# Reading an antibody interface on a streptococcal recombinase

## The target and its site

Q: What is the target?

A: It is a tyrosine-type recombinase/integrase from Streptococcus, and the sequence may cover only one domain. Enzymes of this family cut and rejoin DNA.

Target sequence: MLTYHQSTTVNDDPFIHPEYLNFVKISSKKPLHKSRVAIHLIAVTGLRFSEAMGVDLTDIDRDNKLIHITKTYKVYGKSKGYAPTKNPSSLRDVPISQETIKLLDEYIATFRPVQRIIEGLSNTAANKALKRLVGRDVHVHSLRYIVK

Q: What binds it, and how far can the results be trusted?

A: The binder is an antibody Fv, with heavy chain H: and light chain L:. Residues are numbered sequentially along each chain, and residues without a prefix belong to the target. All structures here are modelled, and every effect on binding is a computed judgement of the interface, not a laboratory measurement.

Starting design: VH: DVQLQESGPSLVKPSQTLSLTCSVTGDSFRVNRLSWIRKFPGNRLEYMGYVRATGFTKYNPSLKSRISITRDTSKNQYYLDLNSVTTEDTATYYCANGTGEYWGQGTLVTVSA VL: DIVLTQSPATLSVTPGNSVSLSCRASQSIINLLHWYQQKSHESPRLLIKYAANLESGIPSRFSGSGSGTDFTLSINSVETEDFGMYFCQQSYSSPYTFGGGTKLEIK

The two are predicted to dock like this:
């Protein structure tokens, strides 16, 4: 069962539900690279881009099939680096499937990250990869919205 | 930087509860996981369990019915309670965070009548 | 539980020589293997994280390699301060586990 998430951010270009289901299936099967893995992770968890960039190797809990969200990582600007989440309700444990765990393990074995699982990925690069995968003009934060 | 320090009793009688505190100073936001580890006589290390910044805990199954790891975020303190101790729980107890970048100094706890 | 088997149990070396310490996991742990040094009456000290990544402040004579099930800690030109216990630890699956240790001692 795919998870739908809603943000207080208004007026994004939402995925329609059939596109979302097809995208999740395809993104887990394409050749690995960090953009593909990041897009998959955001789609199945509803994480913000900065939350996804802040996920460390130690945040993946394989036994309980969870990712622990405790911080963000800003990838550009003077405030680049780890930062707290905006508020206490943003601290959370997010369920992930065994299929997502397998994808993450394959990625880790291939790319050998040191601390953050996904390093060196810009929001722009992620958006470009998403557009090519879906075949239309969409943005990664659209993965967070529910479409009927 | 983060600094960790264990405190608590050095002697506990069998059947009692062993209670230890780990005090955290410095950049506390770098503590996304606080772990308790013990070293038995004979240099065997055992990972006892952890608590994450989210409040999620995970315990070694060998200790699951006896162990509790809790925290007080207002004091930056973490607590280990181990119930119903025996002489086999005699060990040096450590707290550690992250990927083990910071360790407390360790505290020897002896369980004897 | 994932068992980490360290070998040898004891390694005697003359300062200035190089050594390699082995850690073998009972199943694949990818690169989620960490190396610690512990001297008498001290806390463990992280040397290497994620199989190969040297921790800040650790001398460059230490290095790590391996992935999957077979891991190696290498010390190039051992110094007298390096003698003590060495442990590997996995963080792939709970309960996290330590190896039994290798004692590095002066020959």
């Amino acid at each position: 069962m795919l998870t739908y998430h809603q943000s207080t951010t208004v007026n994004d270009d939402p995925f329609i539900h059939p596109e979302y289901l097809n995208f999740v299936k395809i993104s887990s099967k394409k050749p690995l690279h960090k953009s593909r893995v990041a897009i998959h992770l955001i789609a199945v968890t509803g994480l913000r881009f900065s939350e996804a960039m802040g996920v460390d190797l130690t945040d993946i809990d394989r036994d309980n099939k969870l990712i622990h969200i405790t911080k963000t990582y800003k990838v550009y600007g003077k405030s680049k680096g780890y930062a707290p989440t905006k508020n206490p309700s943003s601290l959370r444990d997010v369920p992930i499937s065994q299929e997502t765990i397998k994808l993450l393990d394959e990625y880790i074995a291939t790319f050998r990250p040191v601390q953050r699982i996904i390093e060196g990925l810009s929001n722009t690069a992620a958006n470009k990869a998403l557009k090519r995968l879906v075949g239309r003009d969409v943005h990664v934060h659209s993965l967070r919205y529910i479409v009927k | 930087d983060v600094q960790l320090q264990e405190s608590g009793p050095s002697l506990v009688k069998p059947s009692q509860t062993l209670s230890l505190t780990c005090s955290v100073t410095g950049d506390s936001f770098r503590v996304n996981r606080l772990s308790w580890i013990r070293k038995f006589p004979g240099n065997r290390l055992e990972y006892m369990g952890y608590v994450r910044a989210t409040g999620f805990t995970k315990y070694n199954p060998s200790l699951k019915s006896r162990i509790s790891i809790t925290r007080d975020t207002s004091k930056n303190q973490y607590y280990l309670d181990l119930n119903s101790v025996t002489t086999e729980d005699t060990a040096t107890y450590y707290c550690a965070n992250g990927t083990g970048e910071y360790w407390g100094q360790g505290t020897l706890v002896t369980v004897s009548a | 539980d994932i068992v980490l088997t360290q070998s040898p149990a004891t390694l005697s070396v003359t300062p200035g020589n190089s050594v390699s310490l082995s850690c073998r996991a009972s199943q694949s742990i990818i690169n989620l293997l960490h190396w610690y040094q512990q001297k008498s009456h001290e806390s463990p000290r992280l040397l290497i994280k994620y199989a190969a990544n040297l921790e800040s402040g650790i001398p460059s004579r230490f290095s790590g390699s391996g992935s999957g099930t077979d891991f190696t800690l290498s010390i190039n030109s051992v110094e007298t301060e390096d003698f003590g216990m060495y442990f590997c630890q996995q963080s792939y699956s709970s309960p996290y586990t330590f190896g039994g240790g290798t004692k590095l001692e002066i020959k």

Q: What does the site offer?

A: It is rich in acids, with Asp56, Asp59, Asp61, Asp63, Asp93 and Asp105, but Arg62, Lys71 and Arg112 add positive charge. Leu57, Ile108, Ala109 and Val114 supply nonpolar surface. In the starting model, H:Arg52 pairs with Asp59, H:Phe56 lies against His68 and its neighbours, and L:Tyr50 covers Leu57 and Val114. L:Tyr92 rests on Arg62 and hydrogen-bonds to Asp105.

## CDR-H1 and CDR-L1

Q: The first round tries H:asparagine 32 to arginine. What does a long, positive side chain do here?

A: The substitution ranks better than the starting design and becomes the working design. H:Asn32 has only marginal contact with the target, near Asp56, Thr58, Asp59, Thr70 and Lys71. H:Arg32 lies firmly against Thr70 and Lys71. Its greater size probably helps, since Lys71 carries the same charge and offers no attraction. Elsewhere, L:Tyr92 also comes to rest on Asp105, and a hydrogen bond to Asp63 passes from L:Ser93 to L:Ser94.

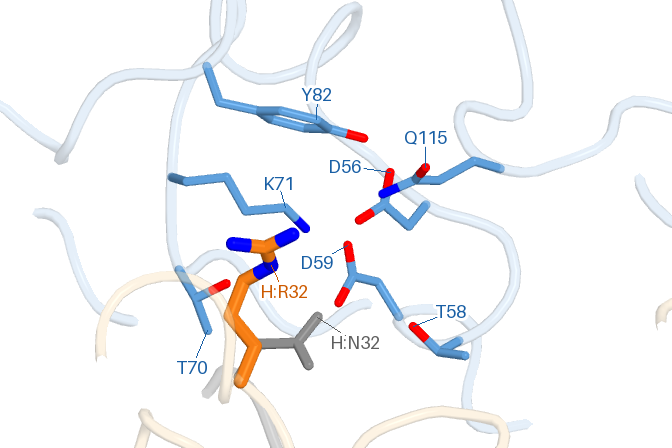
Close-up of H:asparagine 32 to arginine, old side chain gray and new one orange, with target residues including Thr58, Thr70 and Lys71 in blue. Only one of the repeated predictions is pictured each time, with dashes for its possible hydrogen bonds; the text counts only contacts that most of the models share.

Q: Next comes L:asparagine 31 to isoleucine. How does a nonpolar side chain fare at this spot?

A: The modelled interface improves, and the substitution joins the working design. L:Asn31 makes only slight contact with Ile108 and Arg112, whereas L:Ile31 packs against both. A likely reason is that a nonpolar side chain suits the nonpolar surface of Ile108 better than a polar amide does.

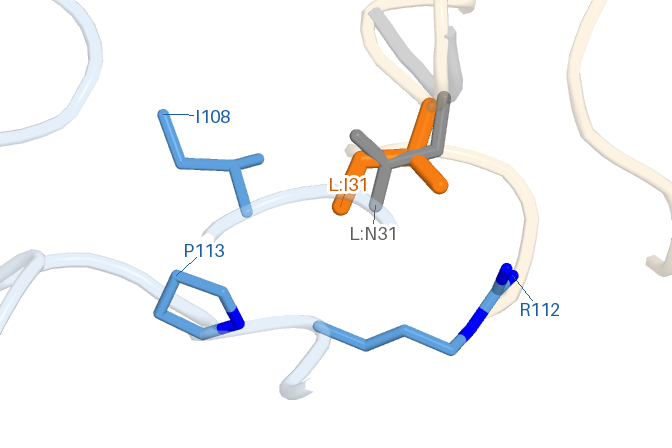
Close-up of L:asparagine 31 to isoleucine, with target residues Ile108, Arg112 and Pro113.

## CDR-H2 and CDR-H1

Q: This round shortens a charged residue, H:arginine 52 to threonine. Does the interface depend on it?

A: The substitution is predicted to be tolerated, with no clear change, so the working design keeps its arginine. H:Arg52 forms a salt bridge with Asp59 and hydrogen bonds to His68 and to the backbone of Thr58, besides packing on His68. H:Thr52 keeps only the packing. Nearby, H:Arg33 picks up a hydrogen bond to the backbone of Thr58, which may offset part of the loss.

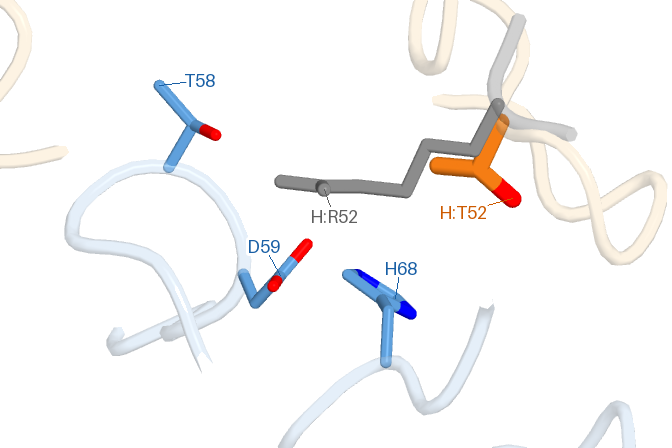
Close-up of H:arginine 52 to threonine, with target residues Thr58, Asp59 and His68.

Q: Two neighbours now change together, H:arginine 32 to glutamate and H:arginine 33 to tyrosine. What happens when two positive charges leave CDR-H1?

A: Computed binding goes up, and both substitutions enter the working design. H:Glu32 gives up the packing on Lys71 and sits near Asp56, which is also negative. H:Tyr33 still packs on Thr58, as H:Arg33 did, now with an aromatic ring. Elsewhere, H:Lys58 gains salt bridges with Asp61 and Asp63, while H:Phe29 leaves Ala83 and Pro84 and H:Arg52 loses its hydrogen bond to His68. The new salt bridges may contribute, but this round cannot divide the credit between the two substitutions.

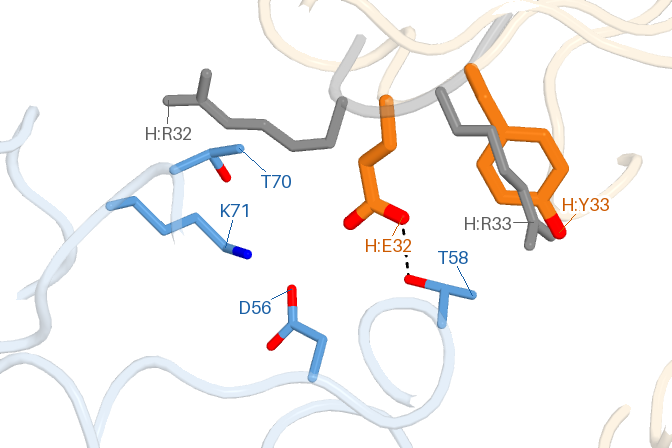
Close-up of H:arginine 32 to glutamate and H:arginine 33 to tyrosine, with target residues Asp56, Thr58, Thr70 and Lys71.

## CDR-H3 and CDR-L3, then CDR-H1

Q: Another pair follows, H:glycine 98 to asparagine and L:serine 94 to threonine. Do small polar additions matter?

A: The pair ranks level with the working design, which stays as it was. Neither H:Gly98 nor H:Asn98 has a lasting contact with the target. L:Ser94 holds Asp63 through a backbone hydrogen bond; L:Thr94 keeps that bond and adds one from its side chain. The extra bond brings no visible benefit, perhaps because Asp63 is already held.

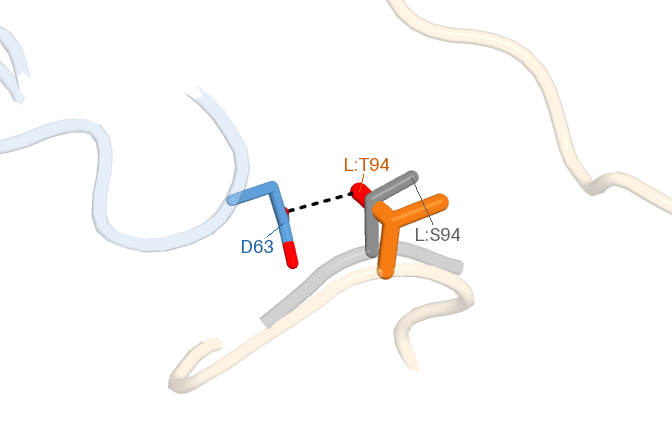
Close-up of L:serine 94 to threonine, with target residue Asp63.

Q: What if H:glycine 98 to asparagine is made by itself?

A: It is expected to bind about as strongly as the working design, and is not carried forward. Both the old and new residues lack a steady partner on the target, so the flat result is plausibly a matter of distance.

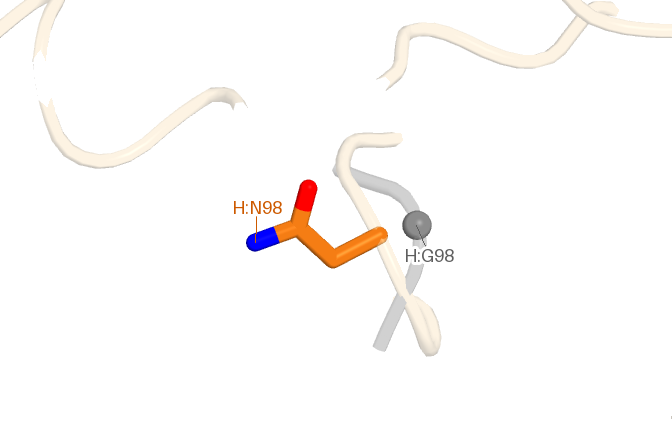
Close-up of H:glycine 98 to asparagine, where no target residue is close enough to be drawn.

Q: H:glutamate 32 to arginine restores the earlier charge while H:Tyr33 stays. Which charge does the site prefer?

A: Neither, as far as the prediction can tell: the result is level, and the working design keeps glutamate. H:Arg32 forms a salt bridge with Asp56 and packs on Lys71, though it shares that lysine's charge. H:Phe29 also gains contacts with Lys71, Tyr82 and Pro84. Against this, H:Arg52 loses its salt bridge with Asp59 and H:Lys58 loses the one with Asp61, so gains and losses may cancel. Since arginine and glutamate rank alike beside H:Tyr33, the earlier pair's advantage seems to rest mainly on the tyrosine.

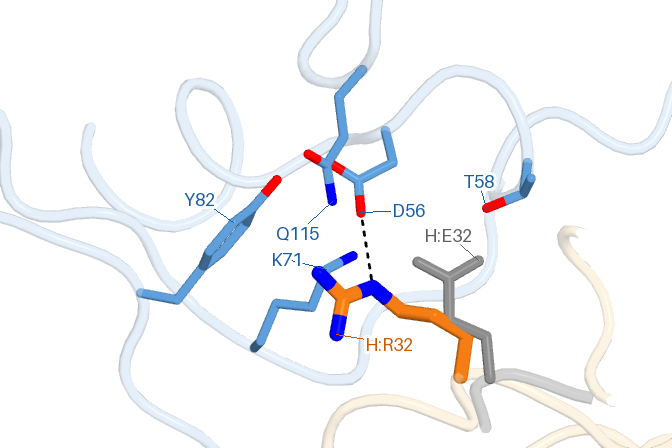
Close-up of H:glutamate 32 to arginine, with target residues including Asp56, Thr58 and Lys71.

Q: Now H:threonine 99 to asparagine. Can a different polar side chain gain a hold in CDR-H3?

A: The substitution makes no clear difference to computed binding, and the working design is unchanged. Threonine and asparagine alike only graze Thr58. With so little contact before or after, a neutral result is unsurprising.

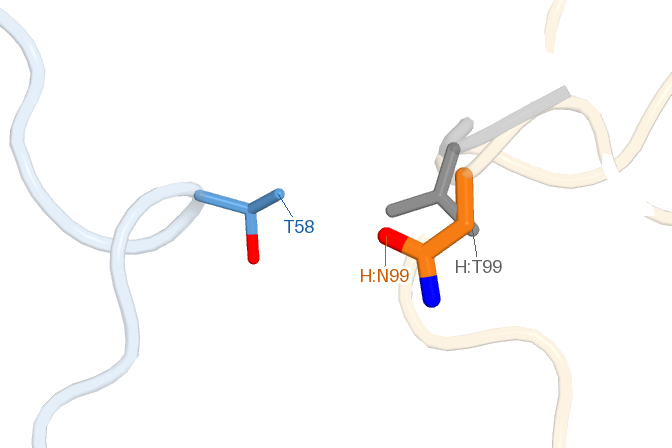
Close-up of H:threonine 99 to asparagine, with target residue Thr58.

## CDR-L2 and CDR-L3

Q: L:alanine 52 to serine adds a hydroxyl group near Arg112. Is it useful?

A: It is predicted to be tolerated but not advantageous, so alanine remains. L:Ala52 has only a faint contact with Arg112, and L:Ser52 forms a hydrogen bond to it. The contacts do not explain why this bond fails to register.

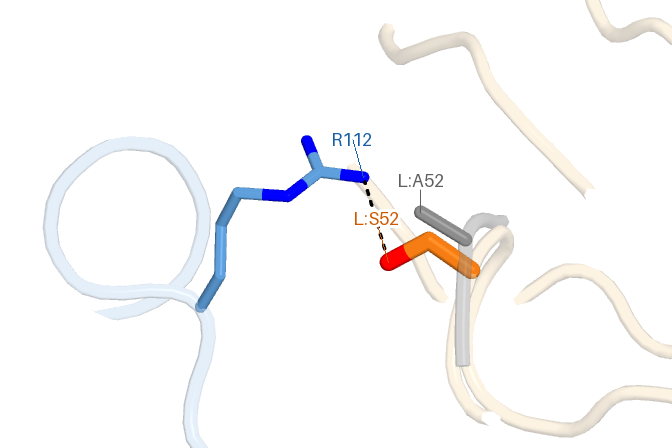
Close-up of L:alanine 52 to serine, with target residue Arg112.

Q: L:serine 94 to threonine returns, this time without a partner. Does it behave differently?

A: No, it again ranks about equal, and serine stays in the working design. The backbone hydrogen bond to Asp63 persists and the threonine side chain adds another. H:Lys58, however, loses its salt bridge with Asp61, which may offset the addition.

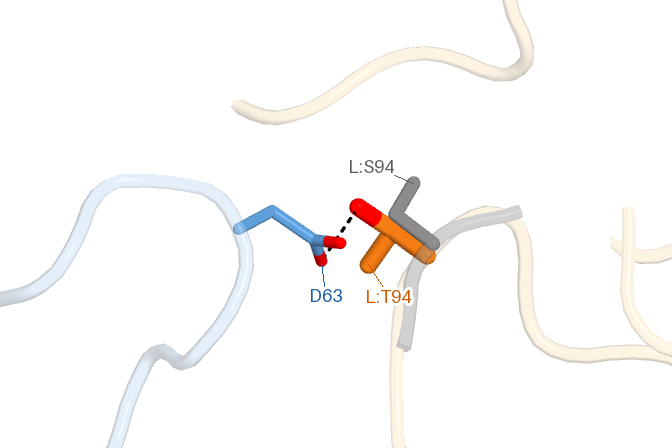
Close-up of L:serine 94 to threonine as a single substitution, with target residue Asp63.

## CDR-H2 with CDR-L3

Q: Two aromatic residues change at once, H:phenylalanine 56 to serine and L:tyrosine 92 to aspartate. What do the rings contribute?

A: The pair is predicted to be severely damaging and is rejected. H:Phe56 packs on His68, while H:Ser56 merely skims Asn64, Leu66, His68 and Asp93. L:Tyr92 packs on Arg62 and Asp105 and hydrogen-bonds to Asp105; L:Asp92 has only weak contact with Arg62 and Asp63. H:Lys58 also loses both salt bridges, and H:Arg52 switches from Asp59 to Asp61. Losing two broad aromatic surfaces probably accounts for much of the drop, but the two substitutions are never separated.

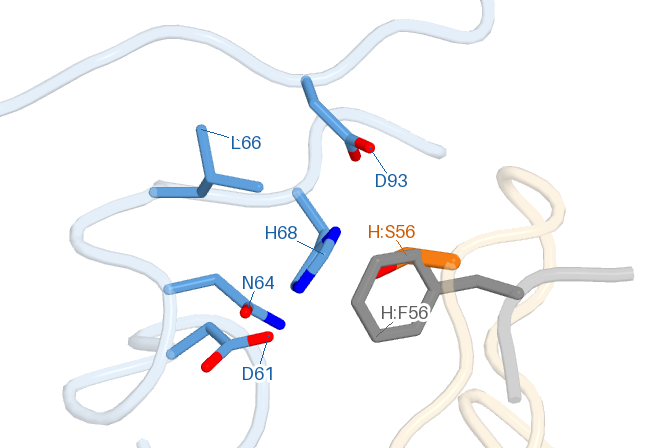
Close-up of H:phenylalanine 56 to serine, with target residues Asp61, Asn64, Leu66, His68 and Asp93.

Q: Would a positive charge help near Asp63, with L:serine 93 to lysine?

A: The prediction shows no clear gain or loss, and serine is retained. Opposite charges could attract here, yet L:Lys93 touches Asp63 as lightly as L:Ser93 does. Without a modelled salt bridge, the added charge appears to have little effect.

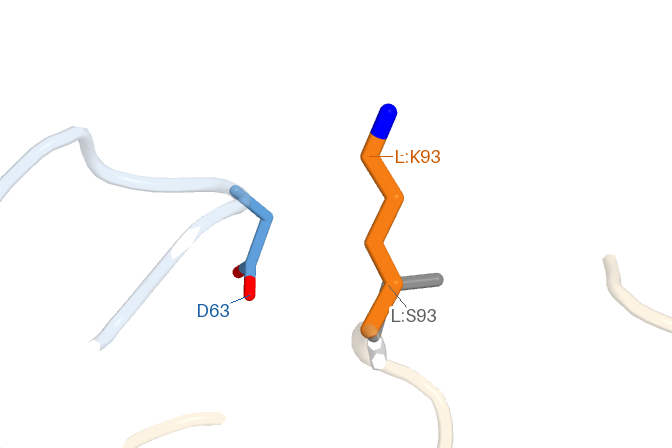
Close-up of L:serine 93 to lysine, with target residue Asp63.

## CDR-H1 and CDR-L3

Q: H:serine 28 to leucine is joined by H:glutamate 32 to arginine. Does a greasy neighbour change the picture?

A: The modelled interface neither improves nor deteriorates clearly, and neither substitution is kept. H:Leu28, like H:Ser28, finds no lasting contact. H:Arg32 again pairs with Asp56 and sits near the like-charged Lys71, and H:Phe29 again reaches Lys71, Tyr82 and Pro84. The salt bridges from H:Arg52 to Asp59 and from H:Lys58 to Asp61 are lost once more, a trade that may explain the balance.

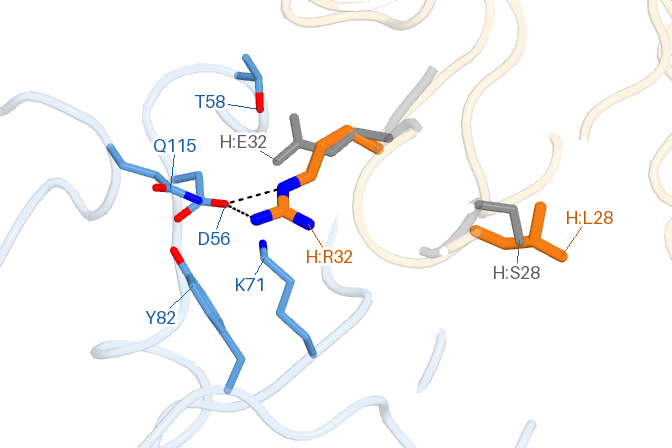
Close-up of H:serine 28 to leucine and H:glutamate 32 to arginine, with target residues including Asp56, Thr58 and Lys71.

Q: What does L:serine 91 to leucine bring?

A: It is expected to be neither a stronger nor a weaker binder to any clear degree, so serine stays. L:Ser91 has no steady contact, and L:Leu91 only brushes Arg62. Elsewhere, H:Tyr50 gains hydrogen bonds to Asp61 and Asn64 and H:Phe29 packs on Pro84, while H:Arg52 loses Asp59 and H:Lys58 loses Asp61. These exchanges may roughly balance.

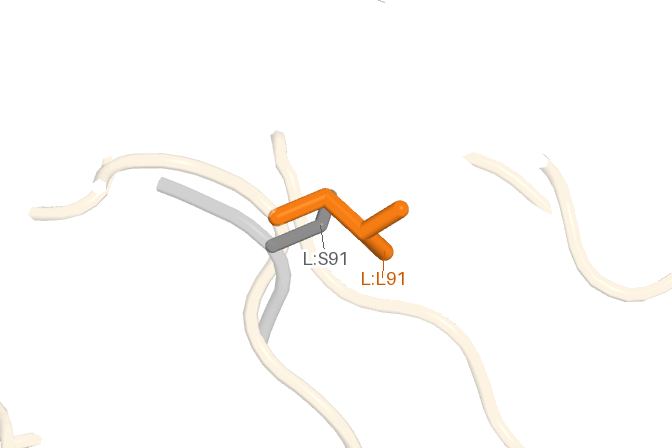
Close-up of L:serine 91 to leucine, where no target residue is close enough to be drawn.

## What this target wants from a binder

Q: Which design ranks best overall?

A: It is the working design carrying H:Glu32, H:Tyr33 and L:Ile31, and it ranks far better than the start by prediction.

Final design: VH: DVQLQESGPSLVKPSQTLSLTCSVTGDSFRVEYLSWIRKFPGNRLEYMGYVRATGFTKYNPSLKSRISITRDTSKNQYYLDLNSVTTEDTATYYCANGTGEYWGQGTLVTVSA VL: DIVLTQSPATLSVTPGNSVSLSCRASQSIIILLHWYQQKSHESPRLLIKYAANLESGIPSRFSGSGSGTDFTLSINSVETEDFGMYFCQQSYSSPYTFGGGTKLEIK

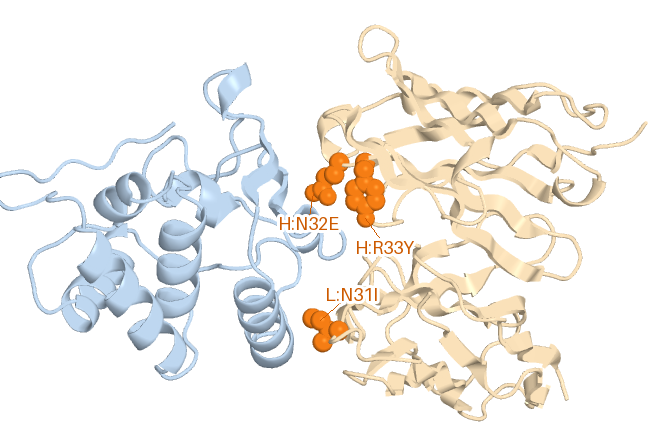
The whole final complex, target pale blue and binder pale orange, with the side chains that differ from the start as orange spheres.

Q: Which positions carry the interface, and what should they hold?

A: The predictions favor a nonpolar side chain at L:31, against Ile108 and Arg112, and probably an aromatic one at H:33, over Thr58. They also favor keeping H:Phe56 on His68 and L:Tyr92 on Arg62 and Asp105, though which of these matters more is unknown. H:Lys58 suits the acids Asp61 and Asp63 by charge, but it is never varied. At H:32, arginine beats asparagine in the early design, and arginine and glutamate are interchangeable once H:Tyr33 is present.

Q: What is best avoided?

A: The predictions advise against replacing the aromatics at H:56 and L:92 together with small or acidic residues. They also give little reason to count on single added polar contacts: the extra hydrogen bonds at L:52 and L:94 bring no clear gain, and H:Arg52 could be shortened without clear loss in the earlier design that still had H:Arg33. Changes at H:98 and H:99, where contact is slight or absent, are predicted to matter little.